Designing a minibinder against ribosomal silencing factor RsfS from Spirochaetota

Target sequence: MTDRLKVEEQEIVDISRECAQVLSEKKGLDIVIMDLRCVNSYLDYFLIATGNSRIHCRSMARDAEKFIHSKGLRQRNKPDYESGWIILDFNELIVHIFTHELREYYQLERLWGDATEITY

Starting binder: MSKLIEEILDEIARENPLLALIVRRFIRAAYENPDIDDDDIVEEIKKLYERYKDYPGGPVLLKLIKSKIINQ

Folding the sequences together gives this model.
Amino acid sequence: MTDRLKVEEQEIVDISRECAQVLSEKKGLDIVIMDLRCVNSYLDYFLIATGNSRIHCRSMARDAEKFIHSKGLRQRNKPDYESGWIILDFNELIVHIFTHELREYYQLERLWGDATEITY
Amino acid sequence: MSKLIEEILDEIARENPLLALIVRRFIRAAYENPDIDDDDIVEEIKKLYERYKDYPGGPVLLKLIKSKIINQ
């Protein structure tokens, strides 16, 4: 039943691409989707974006949550919405919303620099 | 999950909430899989340490390695 697994993977990719568009429409910056399945055993997909303030990051996170919830994914965490690094854990998809300062400090893309970037 | 492991994970999370998330996923999966023994757990935490030791929260992983070795 390998076709069913491929459909589920494509569904997460499609959700990630659509969520990236939601964040772009919310004026999110430096939006990147990463496929981590070949380089990490515990993670599948990252969606990473930058907001220009903590308030902007919170607004982006709320829109991302609303969109992804409408697609039927369960959220696994209680995010710290006042943080300069908001993490939204939807299991197969983890959304990271950073202030610019914390995006530069943690450099998440560099940590998994050999992961595949998904175009949106 | 033991109270000591939870305290170590909280210490990691204060510096790097994603690293804490990764480690929690591994530990939960290991406890739920009867084919994974304590040596397998220790070896995987060592791999995580080697990969992340230079990143925020990474050095705290040594406390997990020591706690599993002592408990063996």

However plausible they seem, all structures and binding effects described here were computed, not measured.

1. The first trial paired the binder mutations Leu21Ile and Tyr52Trp, and predicted affinity increased. In helix 2, Ile21 kept leucine's contact with the target's Asp89 but not with Ile94. In helix 3, Trp52 lay against the target's Leu111 and Trp112, as tyrosine had, but hydrogen-bonded to Tyr42 instead of Asn40. The broader indole ring may have suited this hydrophobic patch, although the trial could not separate the two mutations. Both entered the template, the best design so far, on which each new trial was built.

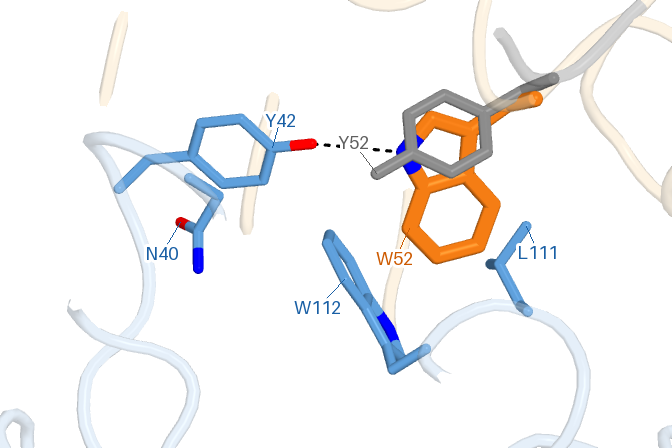
Tyr52Trp beside target Asn40, Tyr42, Leu111 and Trp112, with the old side chain gray, the new one orange and the target's residues blue. Throughout, dashed lines are the polar contacts of just the one model drawn; the text follows the consensus of the predictions, so the two can differ.

2. Glu15Val, Arg25Thr and Tyr55Ser together were predicted to be severely damaging. In the template, Arg25 formed a salt bridge with the target's Asp89 and hydrogen-bonded to the backbone of Tyr42 and Asn91, while Glu15 and Tyr55 both hydrogen-bonded to Tyr106. Threonine lacks arginine's charge and reach, and serine lacks tyrosine's ring. The variant could not be placed reliably on the target, so its contacts were unknown, and the template stayed.

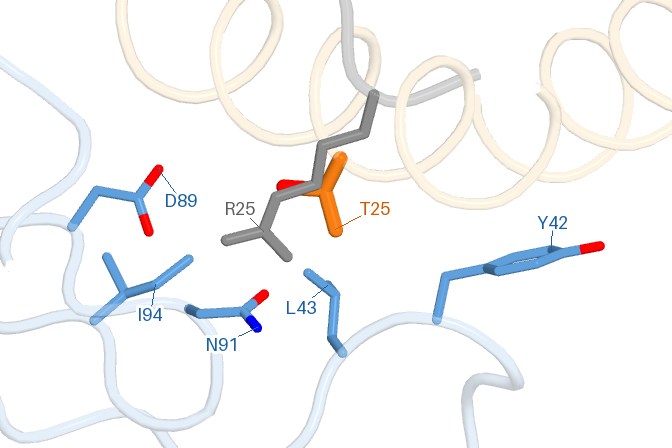
Arg25Thr with target Tyr42, Leu43, Asp89, Asn91 and Ile94.

3. With Trp52Gly alone, predicted affinity decreased. Removing the side chain took away the hydrogen bond to the target's Tyr42 and the contact with Trp112, leaving only a glancing approach to Leu111. The binder's Ile22 now reached Trp112, but this apparently did not make up for the missing ring. Glycine also tends to destabilize helices. Trp52 was retained.

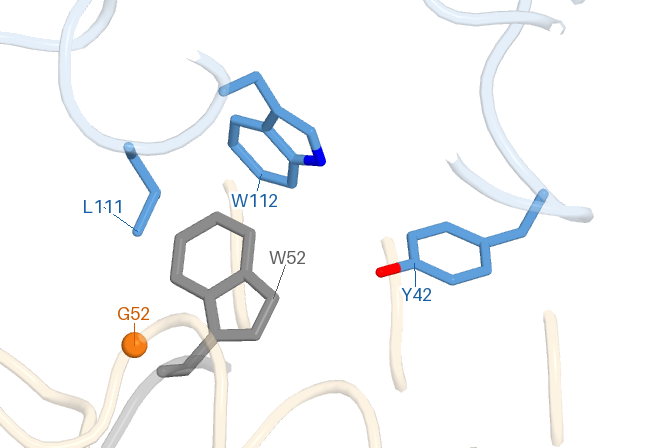
Trp52Gly with target Tyr42, Leu111 and Trp112.

4. Tyr55Asp, in the loop after helix 3, was predicted to be very harmful and was discarded. Tyrosine had rested against the target's Tyr106 and Leu111 and hydrogen-bonded to the Tyr106 backbone, whereas aspartate only grazed Tyr106. The binder's Pro56 also lost Tyr105 and Tyr106, and its Leu48 lost Tyr42. A short, charged side chain probably suited this nonpolar surface poorly and left its neighbours less well seated.

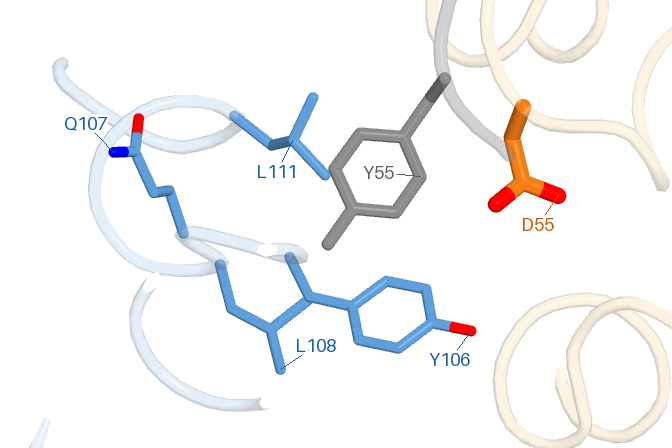
Tyr55Asp with target Tyr106, Gln107, Leu108 and Leu111.

5. The single mutation Arg51His, in helix 3, was predicted to be advantageous. Arginine had touched the target's Trp112, hydrogen-bonded to the Leu111 backbone and formed a salt bridge with Asp114. Histidine gave up those polar links, but lay against both Leu111 and Trp112 and hydrogen-bonded to the latter. A compact ring seemed to be worth more here than a salt bridge, perhaps because exposed charge pairs must compete with water. His51 joined the template.

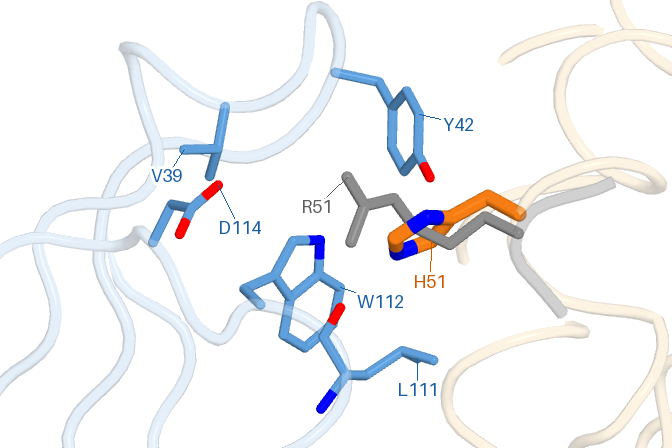
Arg51His with target Val39, Tyr42, Leu111, Trp112 and Asp114.

6. Predicted affinity decreased when Leu4Ile, Phe26Val and His51Arg were combined, and none was kept. Position 4 made no lasting contact with the target, and Val26 still touched its Tyr42, as phenylalanine had. Arg51 hydrogen-bonded to the Leu111 backbone again, but without the earlier salt bridge. The binder's Trp52 lost its hydrogen bond to Tyr42, and Tyr55 lost its hold on Tyr106. Reversing the previous mutation probably contributed, though the smaller residue at 26 may also have mattered.

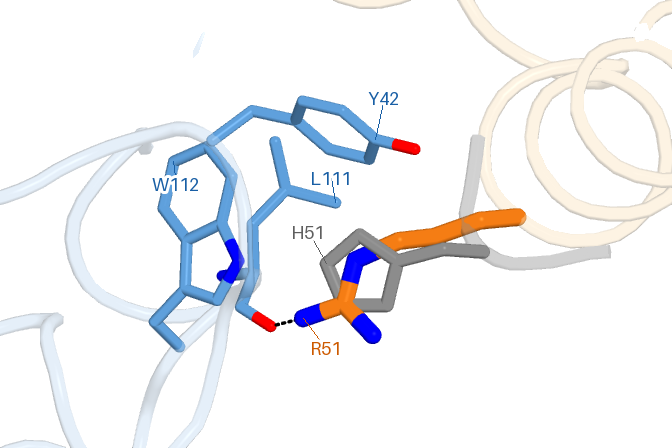
His51Arg with target Tyr42, Leu111 and Trp112.

7. Trp52Tyr restored the starting residue and was predicted to be highly damaging. Tyrosine touched the target's Trp112 but reproduced neither tryptophan's contact with Leu111 nor its hydrogen bond to Tyr42. The binder's His51 lost Leu111 and its hydrogen bond to Trp112, and Leu48 lost Tyr42, although Leu18 and Ile22 gained contact with Trp112. This suggested that tryptophan had helped in trial 1, and it stayed. The contacts did not clearly explain why tyrosine cost more than glycine had in the earlier template.

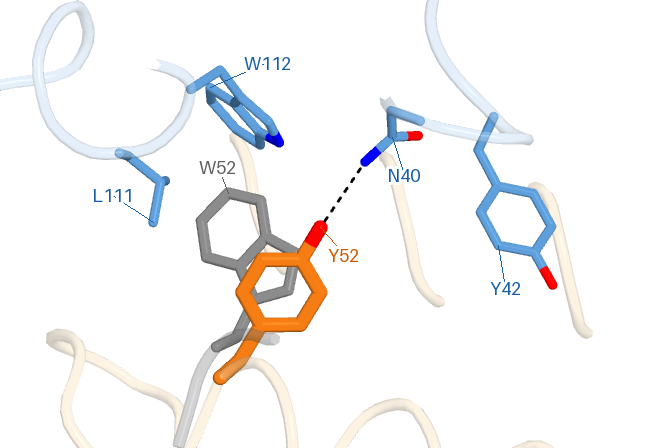
Trp52Tyr with target Asn40, Tyr42, Leu111 and Trp112.

8. Leu4Ile, His51Phe and Lys68Leu, taken together, were predicted to be helpful. Phe51 lay against the target's Leu111 and Trp112, as histidine had, but without the hydrogen bond, and the binder's Arg25 gained contact with Asn91. Positions 4 and 68, in helices 1 and 4, did not engage the target persistently before or after. A nonpolar ring on a hydrophobic patch was a plausible source of the gain, but effects of the other two mutations on the binder's fold could not be excluded. All three were carried forward.

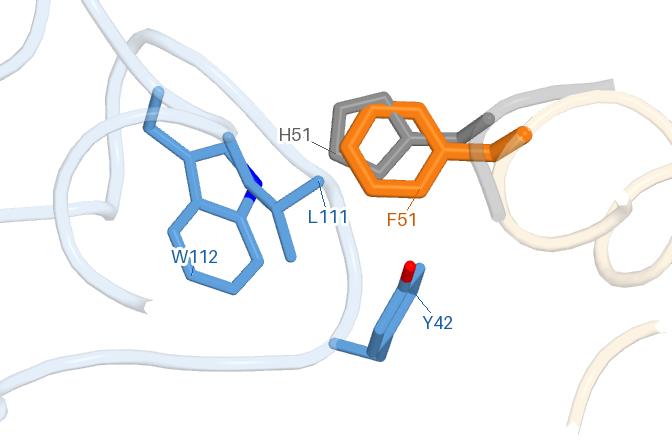
His51Phe with target Tyr42, Leu111 and Trp112.

9. A large decrease in predicted affinity followed Leu18Ala, Arg25Lys and Leu48Ala. Leu18 had nestled among the target's Phe46, Trp85, His96 and Leu108, whereas alanine reached only Trp85 and Ile87. Ala48 left Tyr42 and just brushed Leu111, while Lys25 kept the salt bridge to Asp89. The binder shifted, gaining contacts at Ile21, Phe26 and Ala29 but losing those of Glu15 and Pro17. Trimming the leucines probably removed hydrophobic bulk that had positioned it, though the lysine may have shared the blame. The template was unchanged.

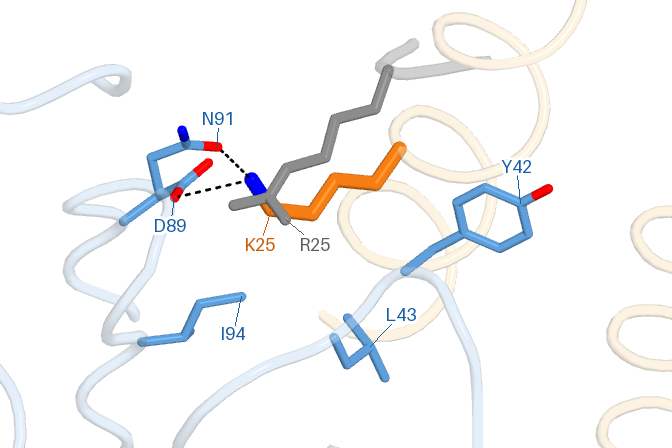
Arg25Lys with target Tyr42, Leu43, Asp89, Asn91 and Ile94.

10. On its own, Pro56Tyr was predicted to be extremely harmful. Proline had sat against the target's Tyr105 and Tyr106, and with tyrosine in its place no dependable model of the complex emerged. Proline both restricts a loop's backbone and fits well against aromatic faces, and the bulkier, more flexible replacement may have failed in either role. Pro56 remained.

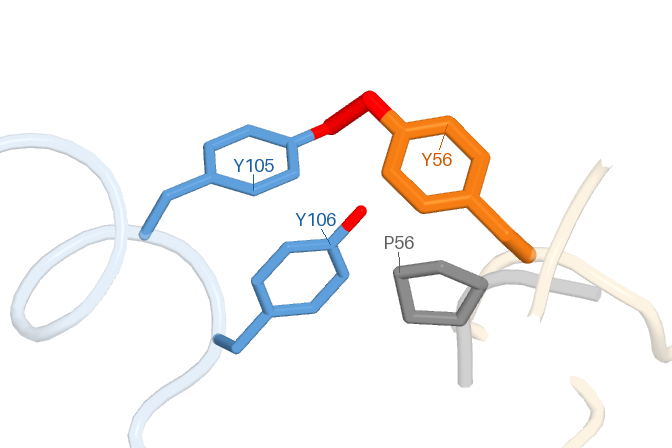
Pro56Tyr with target Tyr105 and Tyr106.

11. The helix 2 pair Ile21Ala and Ile22Met lowered predicted affinity sharply and was dropped. Ile21 had leaned on the target's Asp89, and Ile22 on Tyr42 and Leu43. Alanine offers less surface, and methionine is more flexible than branched isoleucine, so either could have loosened the fit. The variant's position on the target was too uncertain to tell.

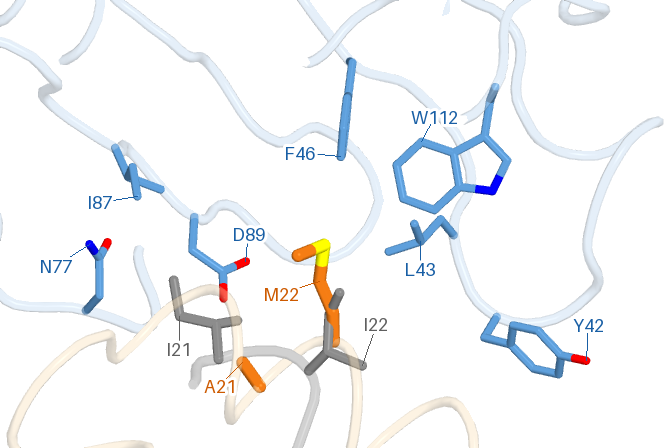
Ile22Met and Ile21Ala with target Tyr42, Leu43, Phe46, Ile87, Asp89 and Trp112.

12. Arg25Lys with Phe51Leu was predicted to be strongly damaging. Lys25 hydrogen-bonded to the target's Asn91 and touched Leu43, but this time formed no salt bridge with Asp89. Leu51 kept Leu111 and lost Trp112, while the binder's Leu48 and Trp52 both lost their links to Tyr42. Although both mutations looked conservative, each removed a flat group, a guanidinium or a phenyl ring, whose shape may have mattered. Neither was adopted.

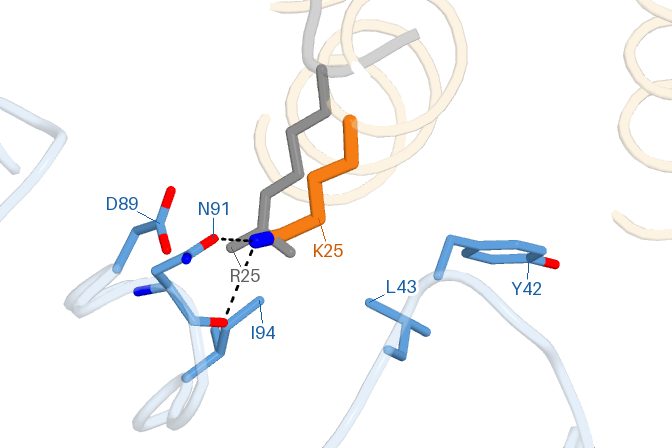
Arg25Lys with target Tyr42, Leu43, Asp89, Asn91 and Ile94.

13. Under Ile22Phe, Arg25Lys and Phe51Tyr, predicted affinity decreased steeply, so the template stood. Phe22 kept the target's Leu43 but exchanged Tyr42 for Ile94, and Lys25 held Asp89 but lost Asn91. Tyr51 left Leu111 and Trp112 to touch Asn40 and hydrogen-bond to the Val39 backbone. The binder's Ile21 traded Asp89 for Ile87, and Trp52 lost its hydrogen bond to Tyr42. The added hydroxyl may have drawn ring 51 off its patch, but no mutation's effect was isolated.

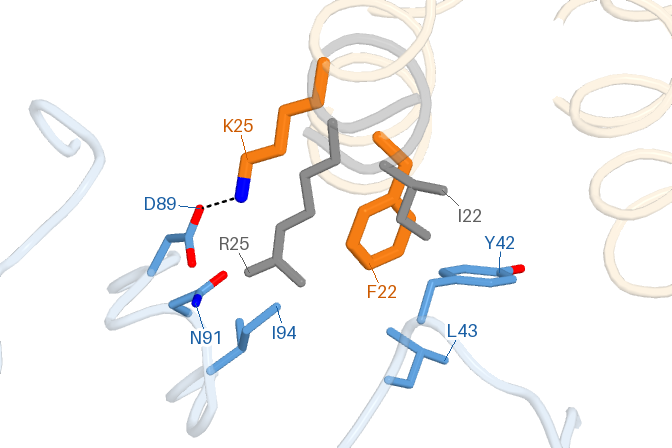
Arg25Lys and Ile22Phe with target Tyr42, Leu43, Asp89, Asn91 and Ile94.

14. The combination of Asn16Arg, Phe51Asn and Tyr55Phe was predicted to be very harmful and was set aside. The loop residue Asn16 had touched the target's Trp85, where arginine would need more room. Asn51 had no ring to offer Leu111 and Trp112, and Phe55 lacked the hydroxyl for a hydrogen bond to the Tyr106 backbone. These remained possible explanations only, as the modelling settled on no trustworthy arrangement.

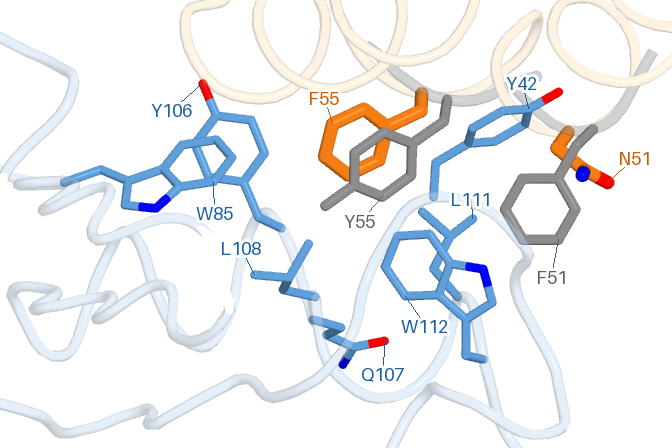
Tyr55Phe and Phe51Asn with target Tyr42, Trp85, Tyr106, Leu108, Leu111 and Trp112.

15. Predicted affinity decreased greatly with Trp52Gly and Tyr55Ser, and the binder could no longer be located with any certainty. The original rings had both covered the target's Leu111, while hydrogen-bonding to Tyr42 and the Tyr106 backbone respectively. Removing both presumably stripped much of the support from this side of the interface, in keeping with trials 3 and 4. The template kept both rings.

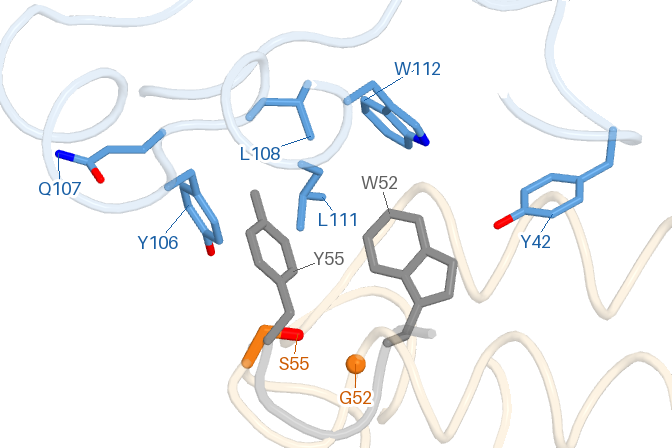
Tyr55Ser and Trp52Gly, laid onto the earlier design's pose, with target Tyr42, Tyr106, Leu111 and Trp112.

16. Pro56Asp was predicted to be severely damaging and was not retained. Aspartate still touched the target's Tyr105 and Tyr106 and even added a hydrogen bond to Tyr105, so the contacts did not explain the result. Burying a charge may have been costly, but since tyrosine had also fared badly here, loss of proline's rigidity was the simpler inference.

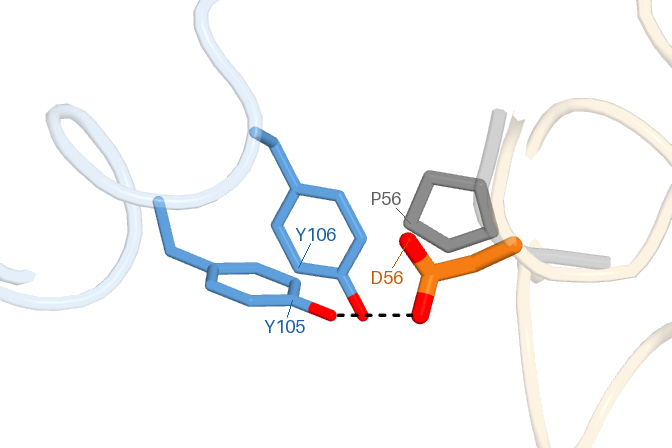
Pro56Asp with target Tyr105 and Tyr106.

17. For Phe51Ile alone, the decrease in predicted affinity was large. Phenylalanine had covered the target's Leu111 and Trp112, whereas isoleucine only skimmed Tyr42 and Leu111. The binder's Trp52 lost its hydrogen bond to Tyr42, and Tyr55 lost both its bond to Tyr106 and its packing there. Hydrophobicity alone thus seemed insufficient: a flat ring probably reached Trp112 better and steadied its neighbours. Phe51 stayed.

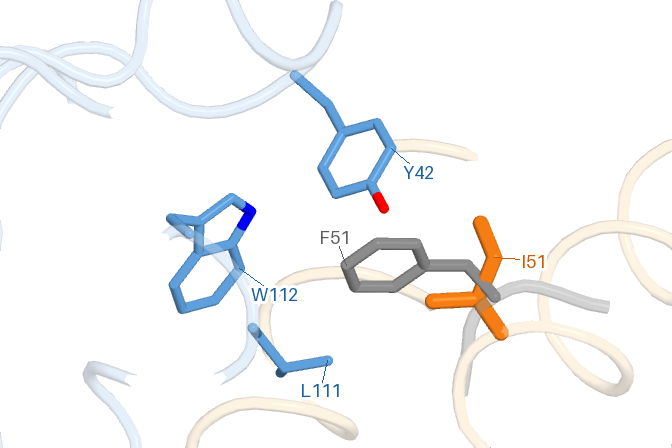
Phe51Ile with target Tyr42, Leu111 and Trp112.

18. Phe26Ile, in helix 2, was predicted to be harmful. Isoleucine still touched the target's Tyr42, but the binder's Leu48 no longer did, and farther away Glu15 lost its hydrogen bond to Tyr106 and Asn16 its contact with Trp85. The larger ring may have helped seat the binder as a whole, which would also fit the result with valine in trial 6. Phe26 was kept.

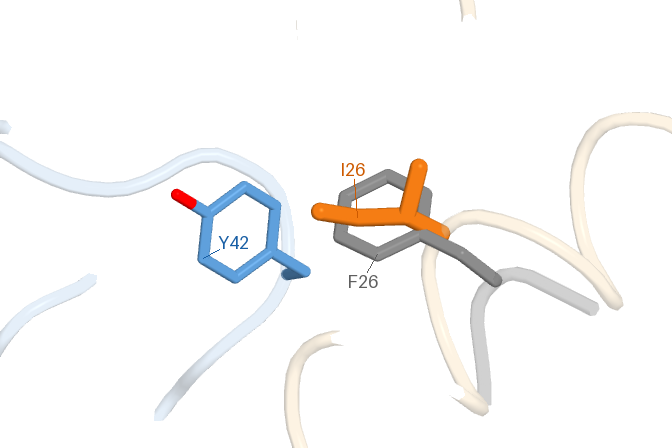
Phe26Ile with target Tyr42.

The best design overall was the template from trial 8, carrying Leu4Ile, Leu21Ile, Arg51Phe, Tyr52Trp and Lys68Leu. Its predicted affinity was far higher than that of the starting binder, and its interface was modelled with confidence.

Final binder: MSKIIEEILDEIARENPLLAIIVRRFIRAAYENPDIDDDDIVEEIKKLYEFWKDYPGGPVLLKLIKSLIINQ

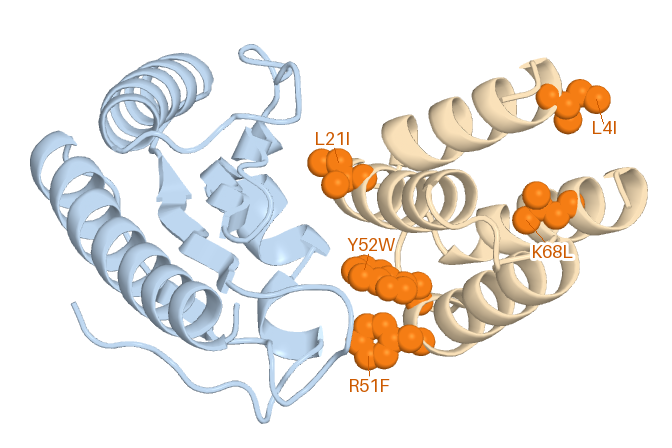
The whole final complex, with the target pale blue, the binder pale orange and the side chains that differ from the start as orange spheres.

The predictions favored a binder that covered the target's Leu111 and Trp112 with aromatic rings: phenylalanine at binder position 51, with histidine also preferred to arginine, and tryptophan at 52, which hydrogen-bonded to Tyr42 as well. Beside them, the target's Tyr105 and Tyr106 were best met by tyrosine at 55 and proline at 56. Single mutations supported all of these positions, as they did phenylalanine at 26, against Tyr42.

The other preferences were less certain, since they came from combined mutations. They were for leucine at binder position 18 among the target's Phe46, Trp85, His96 and Leu108, isoleucines at 21 and 22 against Asp89, Tyr42 and Leu43, leucine at 48 against Tyr42, and arginine at 25 linking Asp89 and Asn91. Pro17, which rested on Trp85 and Ile87, was never varied.

The predictions argued against shrinking these hydrophobic side chains, exchanging the rings at 26 and 51 for branched chains, putting aspartate at 55 or 56, or otherwise replacing Pro56. Lysine at 25 appeared only in variants that fared poorly. Close nonpolar fit generally seemed to count for more than an extra hydrogen bond or salt bridge.